Client: The target is a polymerase nucleotidyl transferase domain-containing protein from Bacteroidota: MLDREQILNYLSANKAYFTSKYYVDKIGITGSFSRGDYTKNSDIDIVVFFNKEAKNNRIFRLYINLQEELEKHFHRNIDIIVNGKVLPAFQDKVLKETQYV

The starting nanobody, numbered sequentially along its chain, is: EVQLQESGGGLVQAGGSLRLSCAASGRTSGIDYSGWFRQAPGKEREFVAEIQLEIGSTYYADSVKGRFTISRDNAKNTVYLQMNSLKPEDTAVYYCAALRLDFKASRYWGQGTQVTVSS

This is the structural model for those sequences.
Amino acid sequence: MLDREQILNYLSANKAYFTSKYYVDKIGITGSFSRGDYTKNSDIDIVVFFNKEAKNNRIFRLYINLQEELEKHFHRNIDIIVNGKVLPAFQDKVLKETQYV
Amino acid sequence: EVQLQESGGGLVQAGGSLRLSCAASGRTSGIDYSGWFRQAPGKEREFVAEIQLEIGSTYYADSVKGRFTISRDNAKNTVYLQMNSLKPEDTAVYYCAALRLDFKASRYWGQGTQVTVSS
Repeated sequence: MLDREQILNYLSANKAYFTSKYYVDKIGITGSFSRGDYTKNSDIDIVVFFNKEAKNNRIFRLYINLQEELEKHFHRNIDIIVNGKVLPAFQDKVLKETQYV
Repeated sequence: EVQLQESGGGLVQAGGSLRLSCAASGRTSGIDYSGWFRQAPGKEREFVAEIQLEIGSTYYADSVKGRFTISRDNAKNTVYLQMNSLKPEDTAVYYCAALRLDFKASRYWGQGTQVTVSS
């Protein structure tokens, strides 16, 4: 069964690749895999901060391609949370639960 | 829920032009981006063009820059891809996509429309 450590190790090992290909500044996990209450059918919740070079007409391509690549690798539904799109009421929870690599 | 329907594909000779349309229906408010990808037989799907719907900013793959133009009509919930100076290498199934960036981003895909450019 896929576990938290497998996800974190993959993200950590490929951090430079994500930075180069997808303009990722920070990447981490949140949700059930970060809390440890995941099941075999849990979605993987990924938090992504794209760097400044990704702004202005690049988020669409980068988001779609990154999500598809992660889904192909993990064989799981991937939910991506992009910085600045978290409602204020949930921002503290997401930040506190997120484990960055 | 959002449904995307492409149209305007077909057969055209090299040097010719086509205009693709992507009509969105359903819960279309709050879509942030729309754009086009394409996939040729035996190849990976590749990015073609995108538009940010609120402000109209656009971005293109290098292979189509100067030949293709993406535009939108927000009143009709429709995005267009004007394809000029077509080459046989542009032959592919063209897919419309849309992205809503809410708490968890939602992506939507059309079923695709075939574009064939003969020499």

Consultant: Every structure and outcome here is computed rather than measured, with designs judged at their predicted interface.

Client: What does tryptophan in place of Leu99, in the nanobody's CDR3, do?

Consultant: It ranks lower than the starting design, our reference. Leucine rests against the target's helical Phe60 and Tyr63, whereas the mutant has no reliable predicted placement. The indole may be too bulky there.

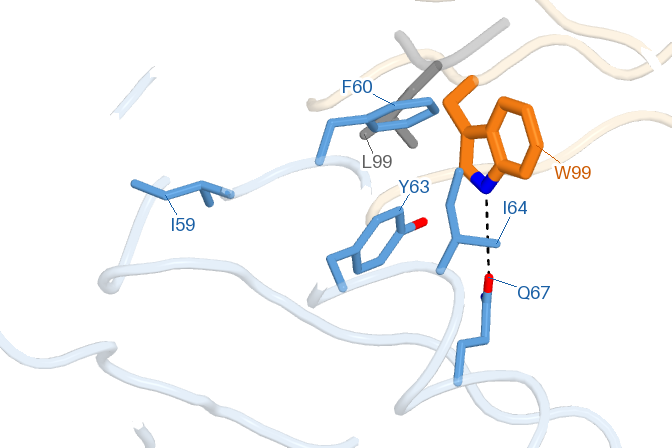
Tryptophan in place of Leu99 near target Phe60 and Tyr63, with the old side chain gray, the new one orange and target residues blue. Here and below, any dashes link polar atoms that lie close in one sampled model; only those that persist from model to model count as bonds in the text.

Client: What about asparagine in place of Tyr33 in CDR1, with histidine in place of Tyr59 in CDR2?

Consultant: The pair is predicted to destabilize the complex. Tyr33 covers target Phe60, and Tyr59 lies against target Arg58 and Arg61. The mutant's docking is uncertain, and either substitution could be responsible.

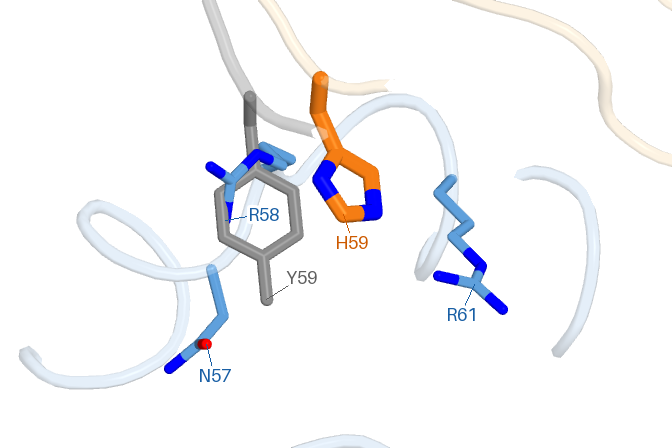
Histidine in place of Tyr59, near target Asn57, Arg58 and Arg61.

Client: And tyrosine in place of Phe103, with leucine in place of Ala105, both in CDR3?

Consultant: This mutant ranks lower. Originally, Phe103 meets target Val86 and Val94, while Ala105 touches target Tyr63 and hydrogen-bonds to it through the backbone. No trustworthy arrangement emerges afterward, so a poorly accommodated hydroxyl and crowding by leucine are both possible.

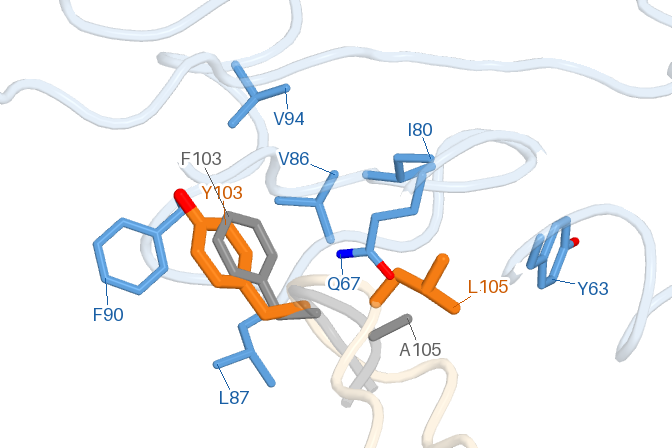
Tyrosine in place of Phe103 and leucine in place of Ala105, with target Tyr63, Val86 and Val94.

Client: How does arginine in place of Tyr59 fare?

Consultant: It ranks below the reference and lacks a dependable binding geometry. The tyrosine lies against target Arg58 and Arg61, so another positive charge there plausibly meets repulsion.

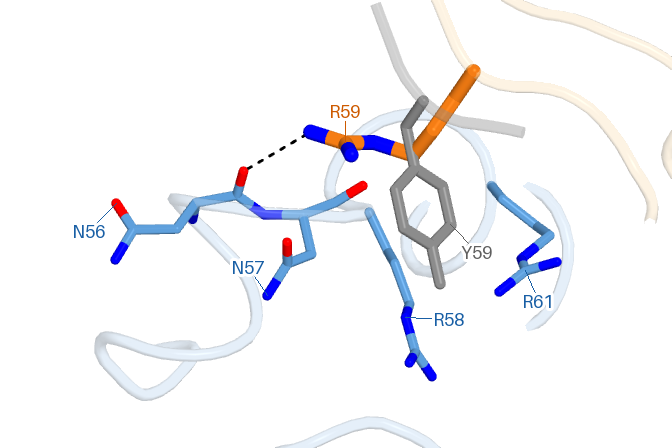
Arginine in place of Tyr59, beside target Arg58 and Arg61.

Client: What happens with methionine in place of Ser34, in CDR1?

Consultant: The ranking is essentially unchanged. Both side chains only graze target Phe60, so the extra hydrophobic length appears to find no use.

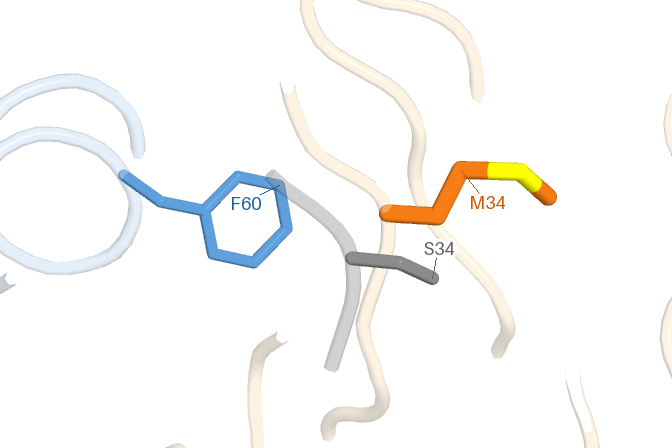
Methionine in place of Ser34, with target Phe60.

Client: And glycine in place of Ala105?

Consultant: That is predicted to stabilize the complex, and it becomes the reference. Glycine keeps the backbone hydrogen bond to target Tyr63 but gives up alanine's packing. Nearby, binder Leu101 reaches Tyr63, and binder Asp102 settles against target Leu87 with a backbone hydrogen bond. Binder Phe103 loses its packing with target Val86 and Val94, and binder Lys104 its salt bridge to target Asp79. Glycine's flexibility may let CDR3 reseat itself favorably overall.

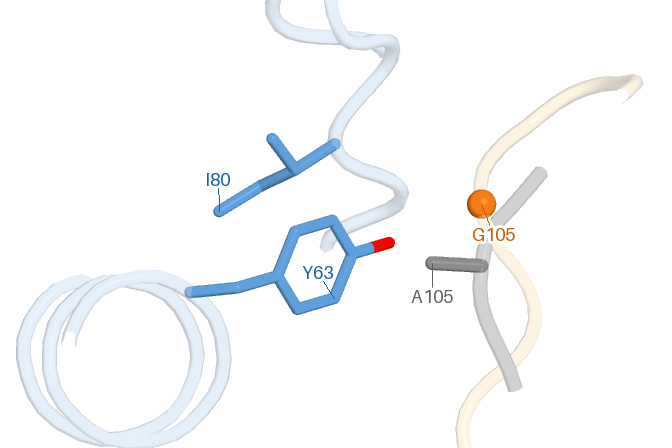
Glycine in place of Ala105, near target Tyr63 and Ile80.

Client: What about serine in place of Gly35 in CDR1, with phenylalanine in place of Leu99?

Consultant: Together they rank far lower, leaving the docking unresolved. In the reference, Gly35 brushes target Phe60, and Leu99 contacts both that ring and target Tyr63. Both edits add volume around Phe60, suggesting crowding, though their shares cannot be separated.

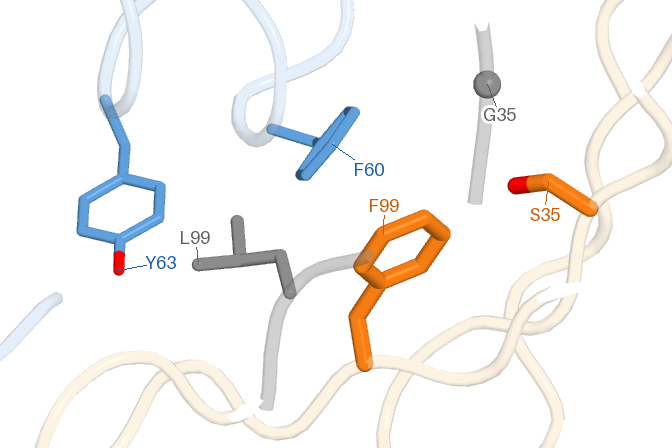
Serine in place of Gly35 and phenylalanine in place of Leu99, with target Phe60 and Tyr63.

Client: What does aspartate in place of Tyr59 do?

Consultant: It ranks higher and is carried forward with Gly105. Tyrosine's contact with target Arg58 gives way to a salt bridge with target Arg61 and contact with target Asn57. Binder Glu50 also gains a hydrogen bond to Arg58's backbone, and binder Thr58's backbone gains one to Asn57. This positive patch seems to prefer an acid, which neither histidine nor arginine supplies.

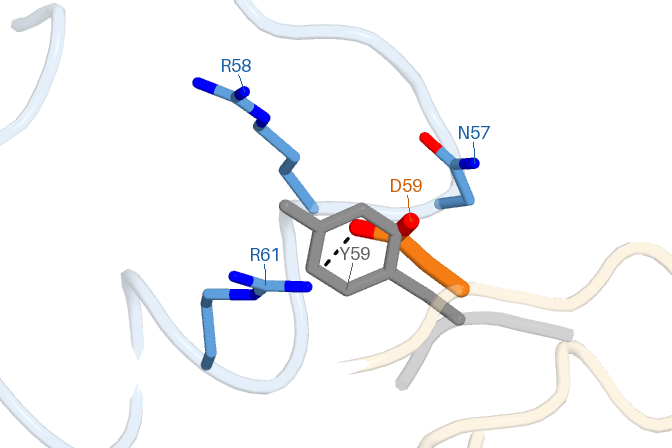
Aspartate in place of Tyr59, with target Asn57, Arg58 and Arg61.

Client: And histidine in place of Ala97 in CDR3, with alanine in place of Gly105?

Consultant: The prediction is strong destabilization, with no credible placement. In the reference, Ala97 sits against target Phe60, and Gly105 skims target Tyr63 and Ile80. The starting design accommodates Ala105, so crowding by histidine is a reasonable suspicion, but this pair does not isolate it.

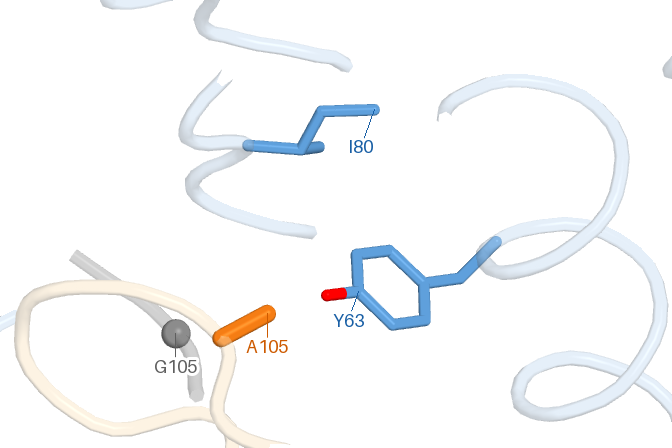
Alanine in place of Gly105, near target Tyr63 and Ile80.

Client: How about threonine in place of Gly35?

Consultant: This edit ranks far lower, and how the mutant would sit is unclear. Glycine only just reaches target Phe60, so its value may be the room it leaves for that ring. The earlier serine-containing mutant fits that reading.

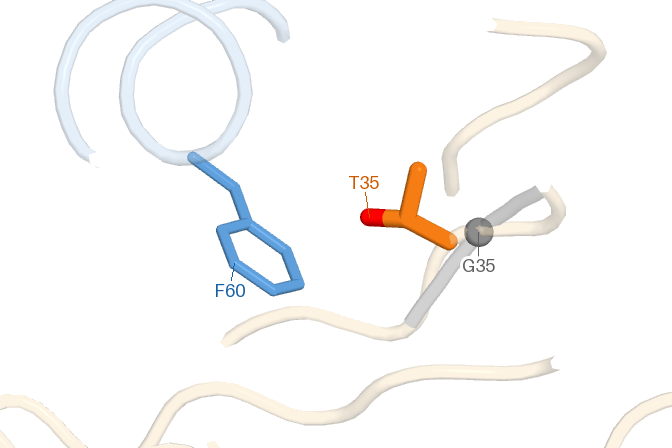
Threonine in place of Gly35, beside target Phe60.

Client: What about glycine in place of Leu101 and serine in place of Arg107, both in CDR3?

Consultant: They are predicted to destabilize the complex. Leu101 lies against target Tyr63 and Lys85, while glycine merely brushes Lys85. Arg107 contacts target Ile64, hydrogen-bonds to target Gln67 and pairs with target Glu71, while serine only skims that helix. Binder Phe47 also loses target Phe60, and binder Lys104 its salt bridge to target Asp45. A new bridge from binder Asp32 to Lys85 apparently cannot compensate, and either edit could account for the drop.

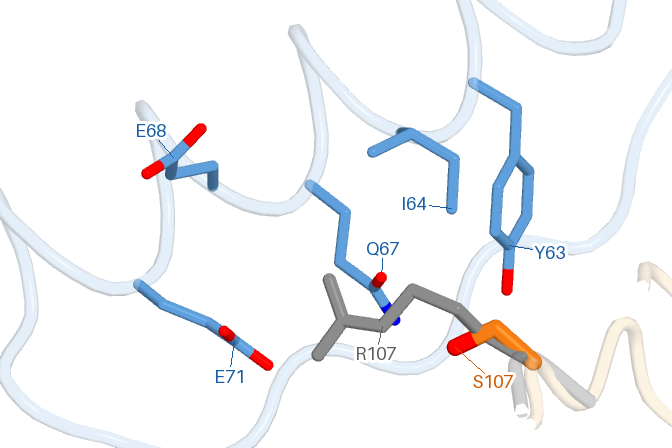
Serine in place of Arg107, with target Ile64, Gln67 and Glu71.

Client: And serine in place of Gln52, in CDR2?

Consultant: The mutant ranks about level with the reference. Glutamine hardly reaches target Asn56, and serine makes no consistent contact. Binder Glu50 gains a hydrogen bond to target Phe60's backbone, and binder Asp59 a salt bridge to target Arg58, without evident benefit.

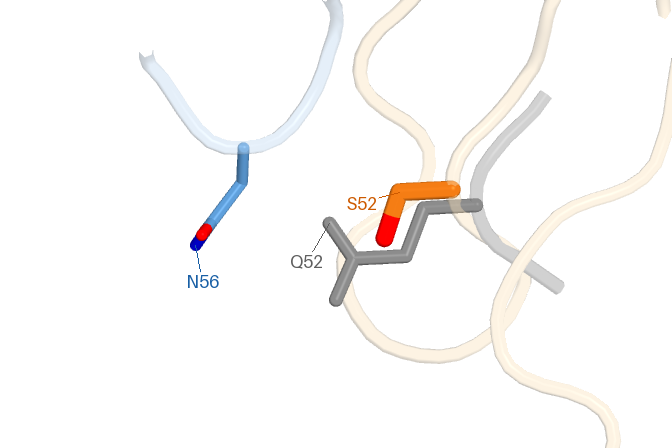
Serine in place of Gln52, near target Asn56.

Client: What does asparagine in place of Phe103 do?

Consultant: The ranking holds steady. In the current reference, phenylalanine contacts target Phe90 and Val94, whereas asparagine retains only Phe90. The aromatic ring therefore seems dispensable.

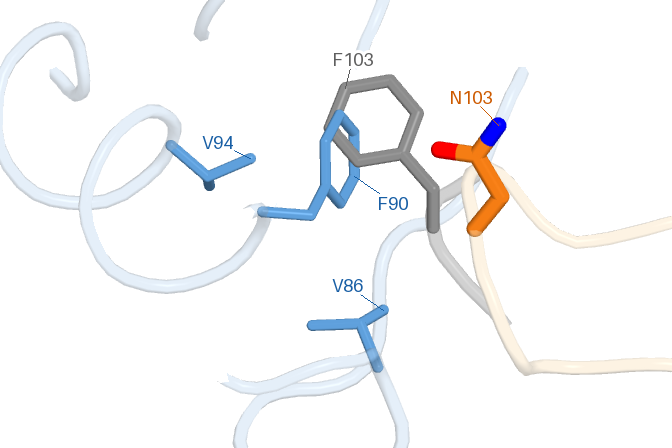
Asparagine in place of Phe103, with target Val86, Phe90 and Val94.

Client: And isoleucine in place of Asp102, in CDR3?

Consultant: Predicted stability stays about the same, so the reference stands. Isoleucine keeps aspartate's contact with target Leu87 and adds target Lys85. Binder Leu101 reaches target Ile59, and backbone hydrogen bonds link binder Phe103 to Lys85 and binder Gly105 to target Ile80. However, binder Arg107 loses target Ile64, which may offset those gains.

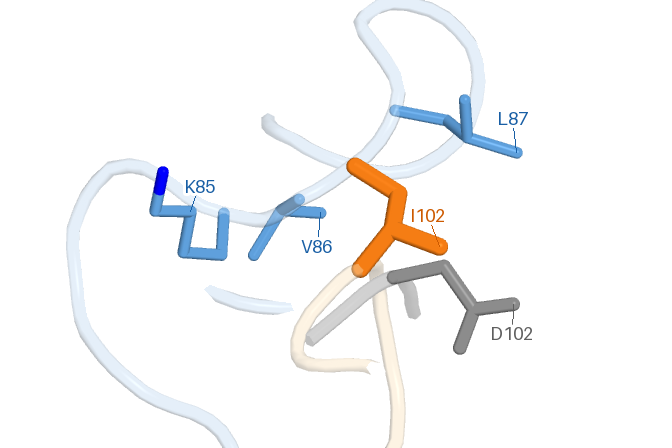
Isoleucine in place of Asp102, beside target Lys85, Val86 and Leu87.

Client: What if isoleucine in place of Asp102 is combined with asparagine in place of Phe103?

Consultant: The combination ranks higher and becomes the reference. Ile102 keeps the contact with target Leu87. Asn103 gives up phenylalanine's contact with target Val94 but touches target Leu87 and Phe90, hydrogen-bonds to Leu87's backbone and pairs backbone to backbone with target Lys85. Binder Leu101 also gains target Ile59. Neither edit helps alone, so they appear to cooperate, perhaps because isoleucine's hydrophobic contact positions asparagine against the target loop's backbone.

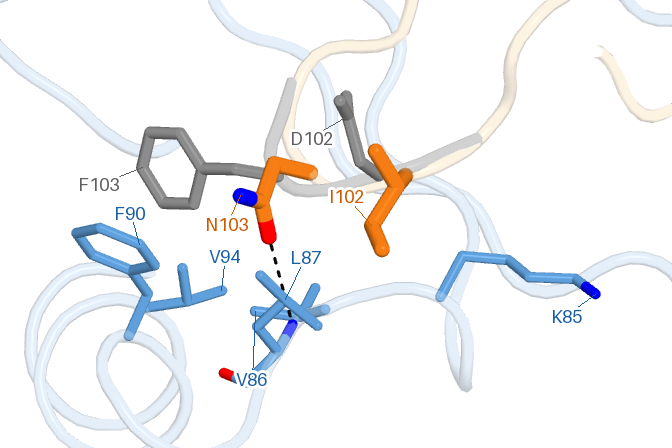
Isoleucine in place of Asp102 and asparagine in place of Phe103, with target Lys85, Leu87 and Phe90.

Client: How does alanine in place of Ser106, in CDR3, fare?

Consultant: It leaves the ranking much as it is and is not kept. Either residue only lightly touches target Tyr63. Binder Glu50 loses its hydrogen bond to target Arg61's backbone, at no apparent cost.

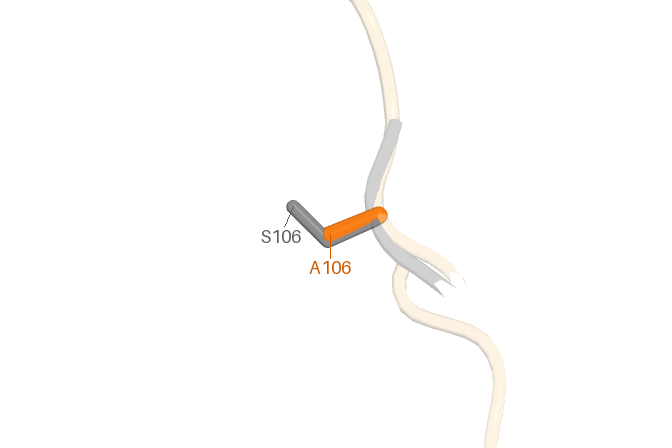
Alanine in place of Ser106, with no target residue close enough to be drawn.

Client: Which design comes out best overall?

Consultant: The one carrying Asp59, Ile102, Asn103 and Gly105. It ranks far higher than the start and has a confidently predicted interface, though real binding is unknown. Its sequence is: EVQLQESGGGLVQAGGSLRLSCAASGRTSGIDYSGWFRQAPGKEREFVAEIQLEIGSTDYADSVKGRFTISRDNAKNTVYLQMNSLKPEDTAVYYCAALRLINKGSRYWGQGTQVTVSS

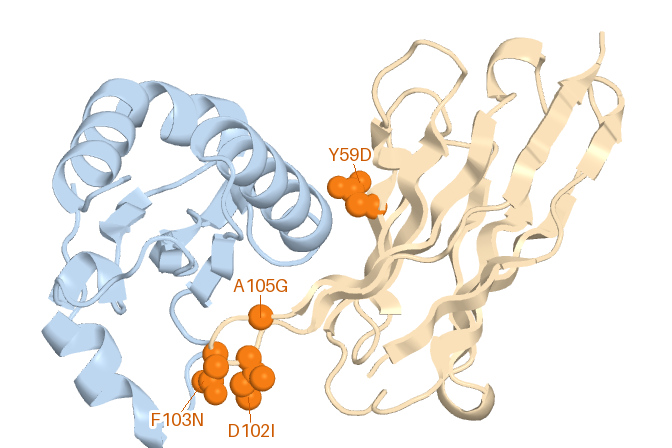
The whole final complex, with the target pale blue, the binder pale orange and side chains that differ from the start as orange spheres.

Client: So what does this target want from a binder?

Consultant: The predictions favor a hydrophobic cradle for the target helix bearing Phe60, Tyr63 and Ile64. Binder Tyr33, Phe37, Phe47, Ala97, Leu99, Leu101 and Trp109 supply it, with Gly35 apparently leaving essential room.

Around it, they favor complementary charges. Binder Glu50 and Asp59 face target Arg58 and Arg61, and binder Glu44 pairs with target Lys72. Binder Arg45, Lys104 and Arg107 meet target Glu68, Asp45 and Glu71, respectively, though many of these contacts are not tested individually.

For the target loop from Lys85 to Leu87, they favor hydrophobic Ile102 together with hydrogen-bonding Asn103 on the binder, in a CDR3 that has glycine at 105. Binder positions 34, 52 and 106 are indifferent to the substitutions tried.

The predictions argue against added bulk at binder positions 35 and 99, and possibly 97, against positive charge at 59, and against trimming Leu101 and Arg107 together.